# Mutating a minibinder against a KTSC domain-containing protein

The target was a KTSC domain-containing protein from Morganellaceae.

Target sequence: MFKHHVNSPNIYTIGYDNETKVLEINFISNRTIKYINVPLINYQRLTVAKDKEHYIEKYINNKYLKIKDC

Starting binder sequence: SLSTWEKVLLRARELLTPIHKRELPDDDFEVSKDGAMNYFRINFAMLGIKSEEARAYFVVYNLYMIEFPGLSEKEVEEKTKKTFAKALGEVLNQ

Predicted starting complex, target first:
């Protein structure tokens, strides 16, 4: 899984595995959320979006099953 | 002088200009310039994009993805293939 730092108020890293289609959000609070079956284009748009939290809320959070690991 | 792939990218951008005017962003999808630069390095490594041709194709894909946020993944792929093929054909046929 590729992880990278982002400049966001609440998000520390975003990770994505193109083989498994798993999107991972690591929050500054040390919470982690994984979304499954996320198309590559949604990850790509998320990483370039100005407001990443808004993008997740509008296009990710209600469309893809999430798994909380913490 | 410009490489073949630099010429292809310039031509692809010219081809996108009329299409861009048909579709305005509907919401707050704006691009972070800092994120965009790191984005290409991450995606080239993650997807194994190594050749200049594959990298140029991915740049055209990214132009459609960003400038036309209403397009589905299939629509972005279809437009990218057509635009890239047209631009490459024109550059090679000079």
């Amino acid at each position: 899984m590729f992880k990278h730092h982002v400049n966001s108020p609440n998000i520390y890293t975003i990770g994505y595995d193109n083989e498994t289609k798993v999107l991972e959000i690591n929050f500054i609070s040390n919470r982690t959320i994984k979304y499954i079956n996320v198309p590559l284009i949604n990850y790509q748009r998320l990483t370039v979006a100005k407001d990443k939290e808004h993008y997740i809320e509008k296009y990710i959070n209600n469309k893809y099953l999430k798994i909380k690991d913490c | 002088s410009l490489s073949t792939w630099e010429k292809v990218l310039l031509r692809a951008r010219e081809l996108l200009t009329p299409i861009h005017k048909r579709e305005l962003p509907d919401d707050d999808f704006e691009v972070s310039k800092d994120g965009a630069m790191n984005y290409f390095r991450i995606n080239f490594a993650m997807l194994g994009i190594k050749s200049e041709e594959a990298r140029a194709y991915f740049v055209v894909y990214n132009l459609y993805m960003i400038e036309f946020p209403g397009l589905s993944e299939k629509e972005v792929e279809e437009k990218t293939k057509k635009t890239f093929a047209k631009a490459l054909g024109e550059v090679l046929n000079q």

All structures and binding outcomes described here were predicted by computation, and none was measured.

## Candidate 1: V to F at position 31, M to F at position 46

As far as binding the target went, these two mutations were predicted to be detrimental. In the starting design, which served as the first parent, binder V31 rested against target V48, while binder M46 lay among target F2, Y16 and Y43. The candidate could not be placed reliably on the target. Rigid rings may have fitted poorly where a compact valine and a flexible methionine had sat, although either could have been responsible. Neither was kept.

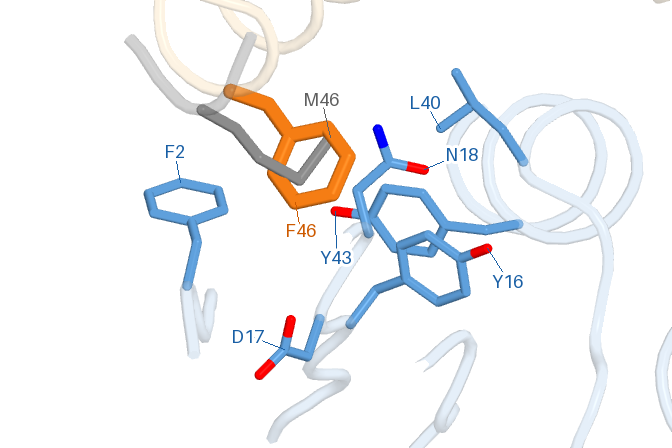
M to F at binder position 46, with the old side chain in gray, the new one in orange and target residues, including F2, Y16 and Y43, in blue. In every panel, a dashed line is a polar contact in that particular model; the text goes by what most predictions agree on, which may be fewer bonds.

## Candidate 2: S to D at position 32, N to E at position 43, M to K at position 65

In this variant, predicted recognition of the target was poorer. Binder S32 had shared a backbone hydrogen bond with target V48, binder N43 had hydrogen-bonded to target Q44, and binder M65 had nestled against target I41, Q44, R45 and V48. No dependable complex emerged. A lysine beside target R45 might have been repelled, but the new charges arrived together and their effects could not be separated. The parent stayed.

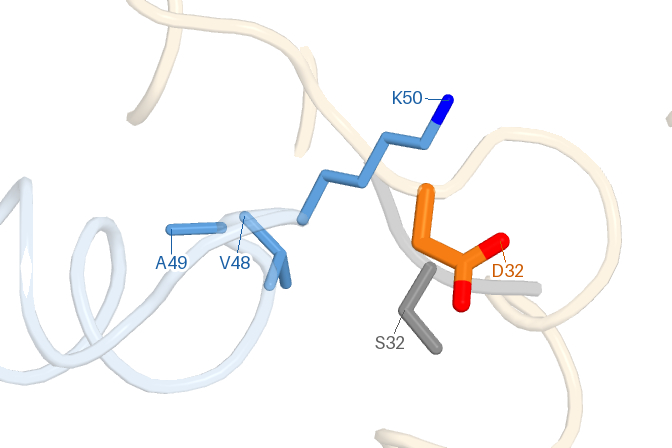
S to D at binder position 32, beside target V48, A49 and K50.

## Candidate 3: Y to I at position 39

For this mutation, the computed binding verdict was neutral. Binder Y39, on helix 2, had touched target Q44 and V48 and hydrogen-bonded to Q44. Isoleucine gave up that bond but kept the packing and reached target T47, while binder F29 gained contact with target V48. The extra packing plausibly offset the lost bond. The parent retained its tyrosine.

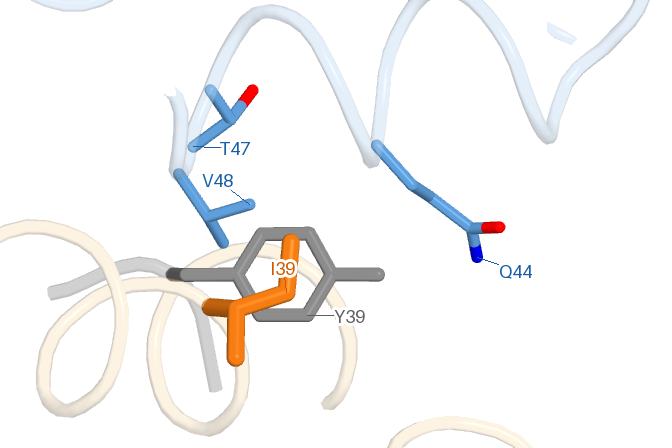
Y to I at binder position 39, with target Q44, T47 and V48.

## Candidate 4: L to K at position 47, R to K at position 55

If these mutations were made, the prediction suggested, binding would probably be compromised. Binder L47, on helix 2, had leaned on target N18, whereas binder R55, on helix 3, had no lasting target contact. The candidate's placement was uncertain. Charging a hydrophobic contact was the more obvious suspect, though an effect of position 55 on the binder's fold remained possible. Both were dropped.

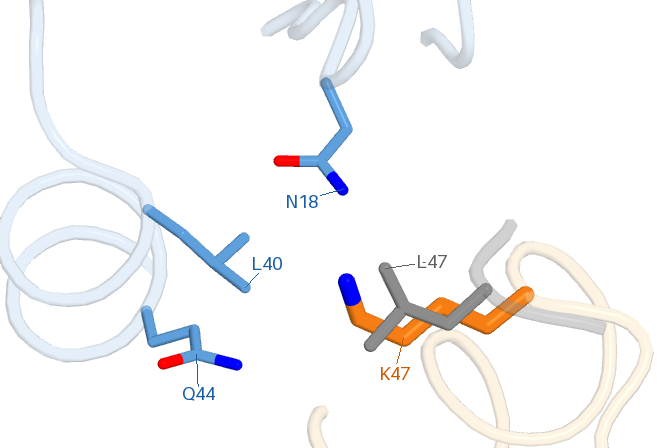
L to K at binder position 47, overlaid on the parent's pose, with target N18, L40 and Q44.

## Candidate 5: G to D at position 35

For predicted binding, this mutation was highly beneficial. Binder G35, on helix 2, had offered the target no consistent contact. Aspartate formed a salt bridge with target K52 and a hydrogen bond to the backbone of target N7, so its carboxylate apparently took up polar partners that glycine could not reach.

Elsewhere, binder Y61 gained packing against target Q44 as binder M65 lost it, and binder E73 gained hydrogen bonds to the backbone of target L40 and I41. This candidate became the parent.

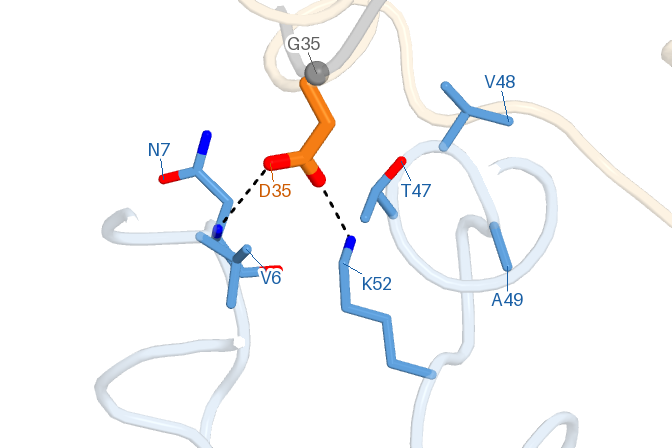
G to D at binder position 35, with target residues including N7, V48 and K52.

## Candidate 6: N to E at position 43

With this mutation, modelled recognition of the target was poorer. Binder N43 had hydrogen-bonded to target Q44, which glutamate only grazed. An amide can both donate and accept hydrogen bonds, whereas a carboxylate only accepts, and this or the added length may have spoiled the pairing. Binder A45 also lost target F2. Gains by binder V31 and A36 at target V48, and by binder Y39 at target Q44, did not compensate, so asparagine stayed.

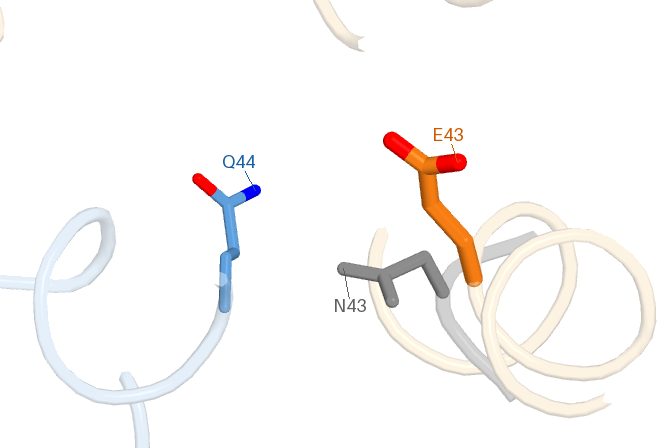
N to E at binder position 43, next to target Q44.

## Candidate 7: A to E at position 36, I to E at position 42, Y to R at position 61

Taking these mutations together, the predicted binding verdict was unfavorable. Binder E36 met target V48 more fully than alanine had, but binder E42 lost the isoleucine's contact with target H4, and binder R61 lost the tyrosine's packing and hydrogen bond with target Q44.

The binder shifted, bringing its D26 to target K58 and its D27 to target R45 and Y59. In exchange, binder E30 lost its salt bridge to target K50, and binder Y39 and N43 lost contacts with target Q44. The losses seemingly outweighed the gains, and the parent stood.

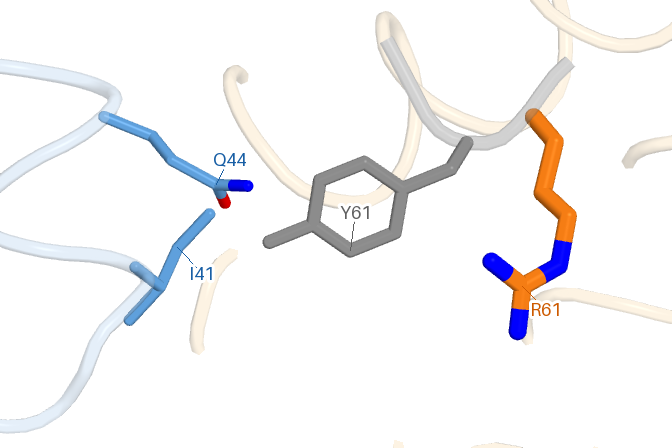
Y to R at binder position 61, with target I41 and Q44.

## Candidate 8: V to L at position 31, F to H at position 58, E to Y at position 73

With these mutations made, binding was expected to be severely compromised. Binder V31 had only brushed target V48 and K50, as binder F58 had target Q44. Binder E73, on helix 4, had hydrogen-bonded to the backbone of target L40 and I41. Tyrosine is a poor substitute for a carboxylate in that role, but without a trustworthy complex this explanation remained a guess. None was kept.

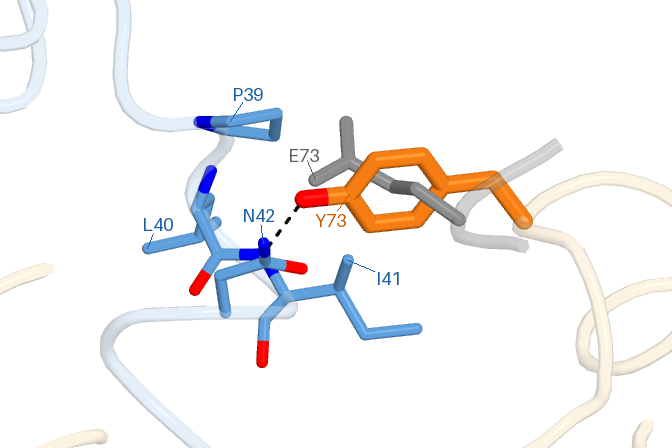
E to Y at binder position 73, near target P39, L40, I41 and N42.

## Candidate 9: I to L at position 19, M to P at position 65

As far as modelled binding went, this pair was beneficial. Binder position 19, on helix 1, made no regular target contact with either side chain. Binder M65, on helix 3, had packed against target I41 and R45 and hydrogen-bonded to R45 through its backbone, while proline merely skimmed I41.

The binder moved, and its D27 gained a salt bridge with target R45 and a hydrogen bond to target Y59. Binder Y39 and N43 lost contacts with target Q44, binder A45 left target F2, and binder R13 approached the like-charged target K50. Proline often bends or ends a helix and may have encouraged this rearrangement, but neither mutation was tested alone. Both passed into the new parent.

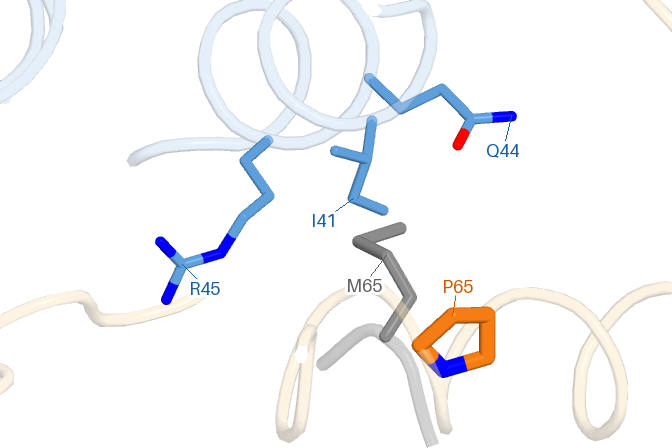
M to P at binder position 65, with target I41, Q44 and R45.

## Candidate 10: D to L at position 26

In this variant, computed recognition of the target was far poorer. Binder D26, in a loop, had hydrogen-bonded to target K58 through its backbone. Leucine could in principle do the same, so that contact did not explain the result, and no reliable pose was available to inspect. Aspartate, which was retained, may have supported the loop's shape or useful negative charge.

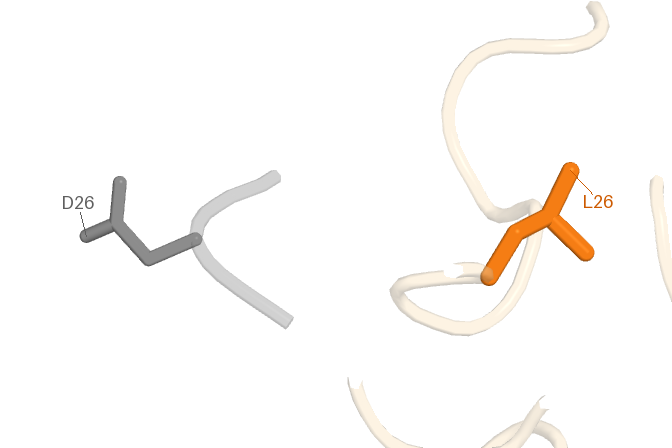
D to L at binder position 26, overlaid on the parent's pose, with no target residue near enough to draw.

## Candidate 11: A to V at position 36

Looking at this mutation, the predicted binding verdict was strongly unfavorable. Binder A36 had sat directly against target V48, and with valine the binder found no convincing placement. Valine branches close to the backbone and suits helices less well than alanine, so it may have crowded the contact or strained helix 2. Alanine stayed.

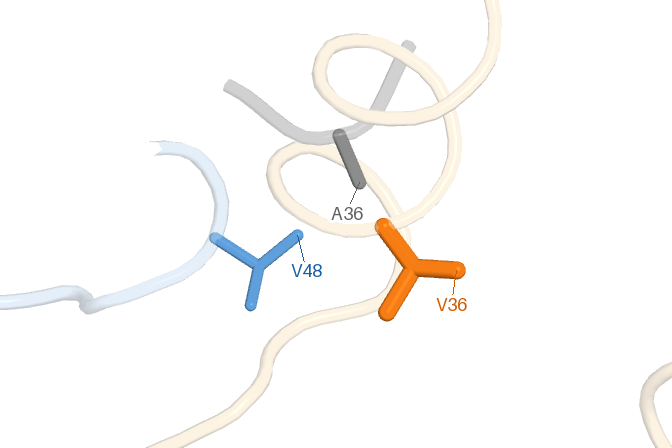
A to V at binder position 36, beside target V48.

## Candidate 12: A to I at position 36, I to G at position 42

If this pair were introduced, the model indicated, binding would probably be badly compromised. The complex was too uncertain to read. Isoleucine put another branched side chain where binder A36 had met target V48, echoing the valine result. Glycine removed the binder side chain that had covered target F2 and H4, and may also have loosened the helix. Either could have hurt, and both were discarded.

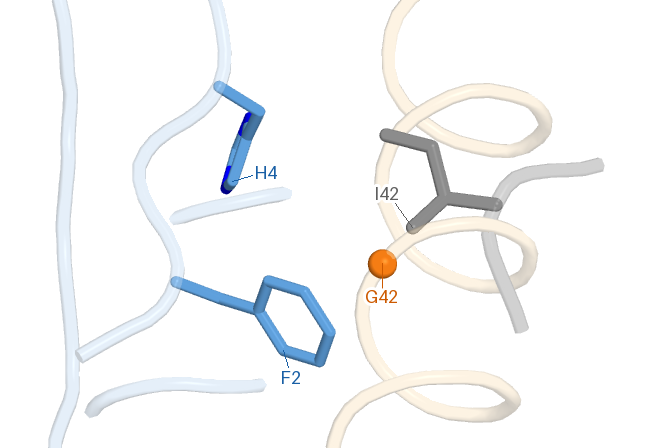
I to G at binder position 42, with target F2 and H4.

## Candidate 13: E to D at position 30, Y to Q at position 39

For binding the target, these mutations were predicted to be highly detrimental. Binder E30 had held target K50 through packing, a salt bridge and a backbone hydrogen bond. Binder Y39 had hydrogen-bonded to target Q44 and lain against target T47 and V48. The new contacts could not be established, but aspartate may have been too short, and glutamine lacked the hydrophobic bulk that isoleucine had earlier supplied. The parent was unchanged.

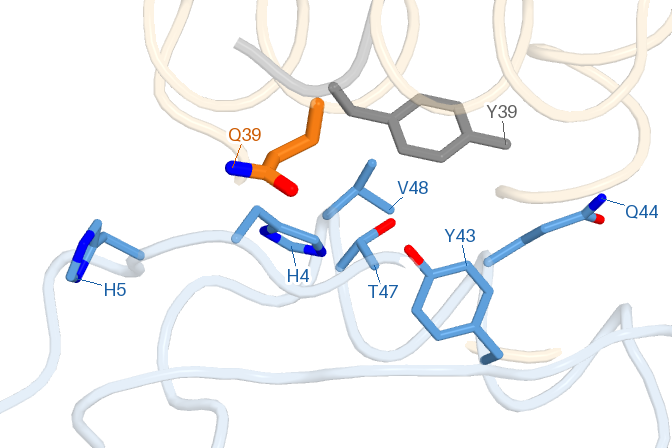
Y to Q at binder position 39, with target residues including Q44, T47 and V48.

## Candidate 14: D to W at position 28

In the tryptophan variant, predicted recognition of the target was much poorer. Binder D28 had hydrogen-bonded to target H54 and formed a salt bridge with target K58, packing against both. No credible pose was found for the candidate. A bulky, uncharged ring cannot form that salt bridge and was probably ill suited to this polar site, so aspartate remained.

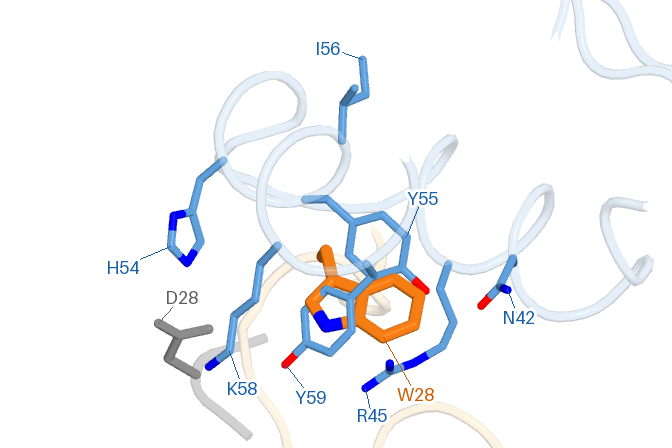
D to W at binder position 28, overlaid on the parent's pose, with target residues including H54, K58 and Y59.

## Candidate 15: D to Q at position 26, E to M at position 30, N to H at position 38

For this combination, the computed binding verdict was strongly unfavorable. Binder D26 and E30 had engaged target K58 and K50, respectively, while binder N38 had scarcely reached target H5. The candidate's position on the target was unresolved. Removing negative charge from a loop facing lysines was a plausible cause, consistent with the earlier result at position 26, though no mutation was isolated. All were set aside.

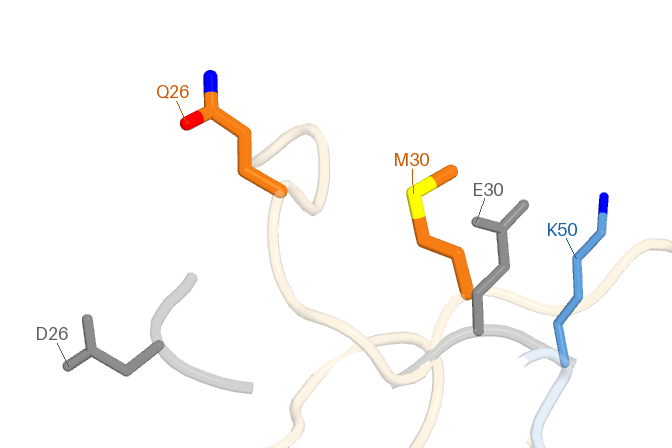
E to M at binder position 30 and D to Q at position 26, with target K50.

## Candidate 16: A to S at position 45, E to F at position 67, A to K at position 85

With these mutations made, binding was expected to be improved. Binder positions 45 and 85 had no persistent target contact before or after, and binder F67 gave up the glutamate's faint contact with target R45. Direct contacts therefore did not explain the gain. Binder R13 no longer sat close to target K50, which may have eased repulsion. All three mutations entered the new parent.

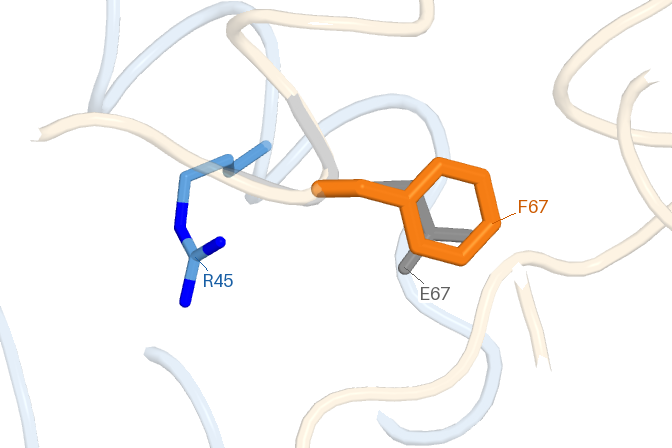
E to F at binder position 67, with target R45.

## Candidate 17: D to G at position 35, F to K at position 58

As far as predicted binding went, this pair was highly detrimental. Binder D35 had packed against target V48 and formed a salt bridge with target K52, whereas glycine only grazed target T47 and V48. Nearby binder A36 and Y39 also lost contacts, although binder D28 and F29 gained some. Binder position 58 had no stable target contact either way. Losing aspartate was the likelier cause, given candidate 5, but lysine might also have disturbed the fold. The parent was kept.

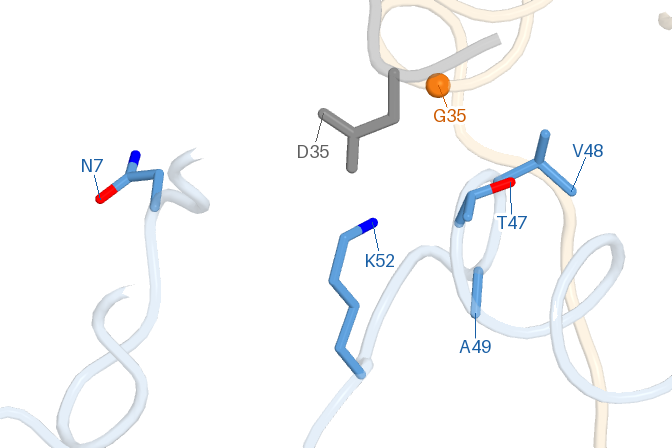
D to G at binder position 35, with target residues including T47, V48 and K52.

## The resulting design and the target's preferences

The best design was candidate 16, predicted to bind far better than the start. It carried the new binder residues L19, D35, S45, P65, F67 and K85.

Final binder sequence: SLSTWEKVLLRARELLTPLHKRELPDDDFEVSKDDAMNYFRINFSMLGIKSEEARAYFVVYNLYPIFFPGLSEKEVEEKTKKTFKKALGEVLNQ

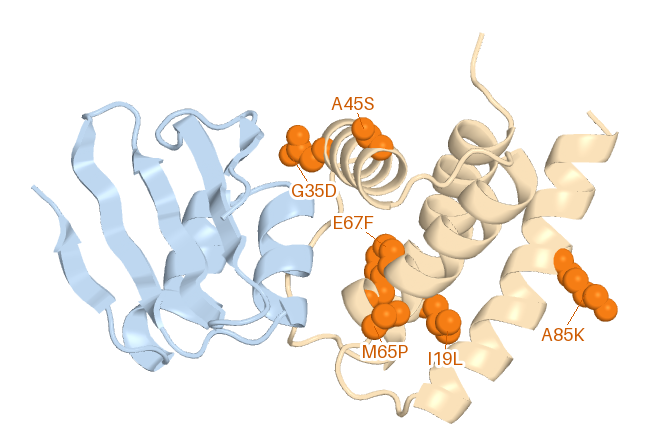
The final complex, with the target in pale blue, the binder in pale orange and side chains differing from the start as orange spheres.

The predictions favored acidic binder residues facing the target's basic ones: binder D27, D28, E30 and D35 paired with target R45, K58, K50 and K52, respectively. Aspartate at position 35 had the clearest support, having brought a large gain alone. Backbone hydrogen bonds from binder D26, E30 and S32 secured the loop, while the ring of binder F29 lay against target R45, A49 and Y55.

They also favored close packing around target V48 by binder V31, I66, a small alanine at 36 and a sizeable hydrophobic side chain at 39. Hydrophobic binder I42 and M46 covered target F2, and binder P69 rested on target R45.

The changes to avoid, according to the predictions, were hydrophobic replacements for the aspartates at binder positions 26 and 28, branching near the backbone at 36, glutamate at 43 and a return to glycine at 35.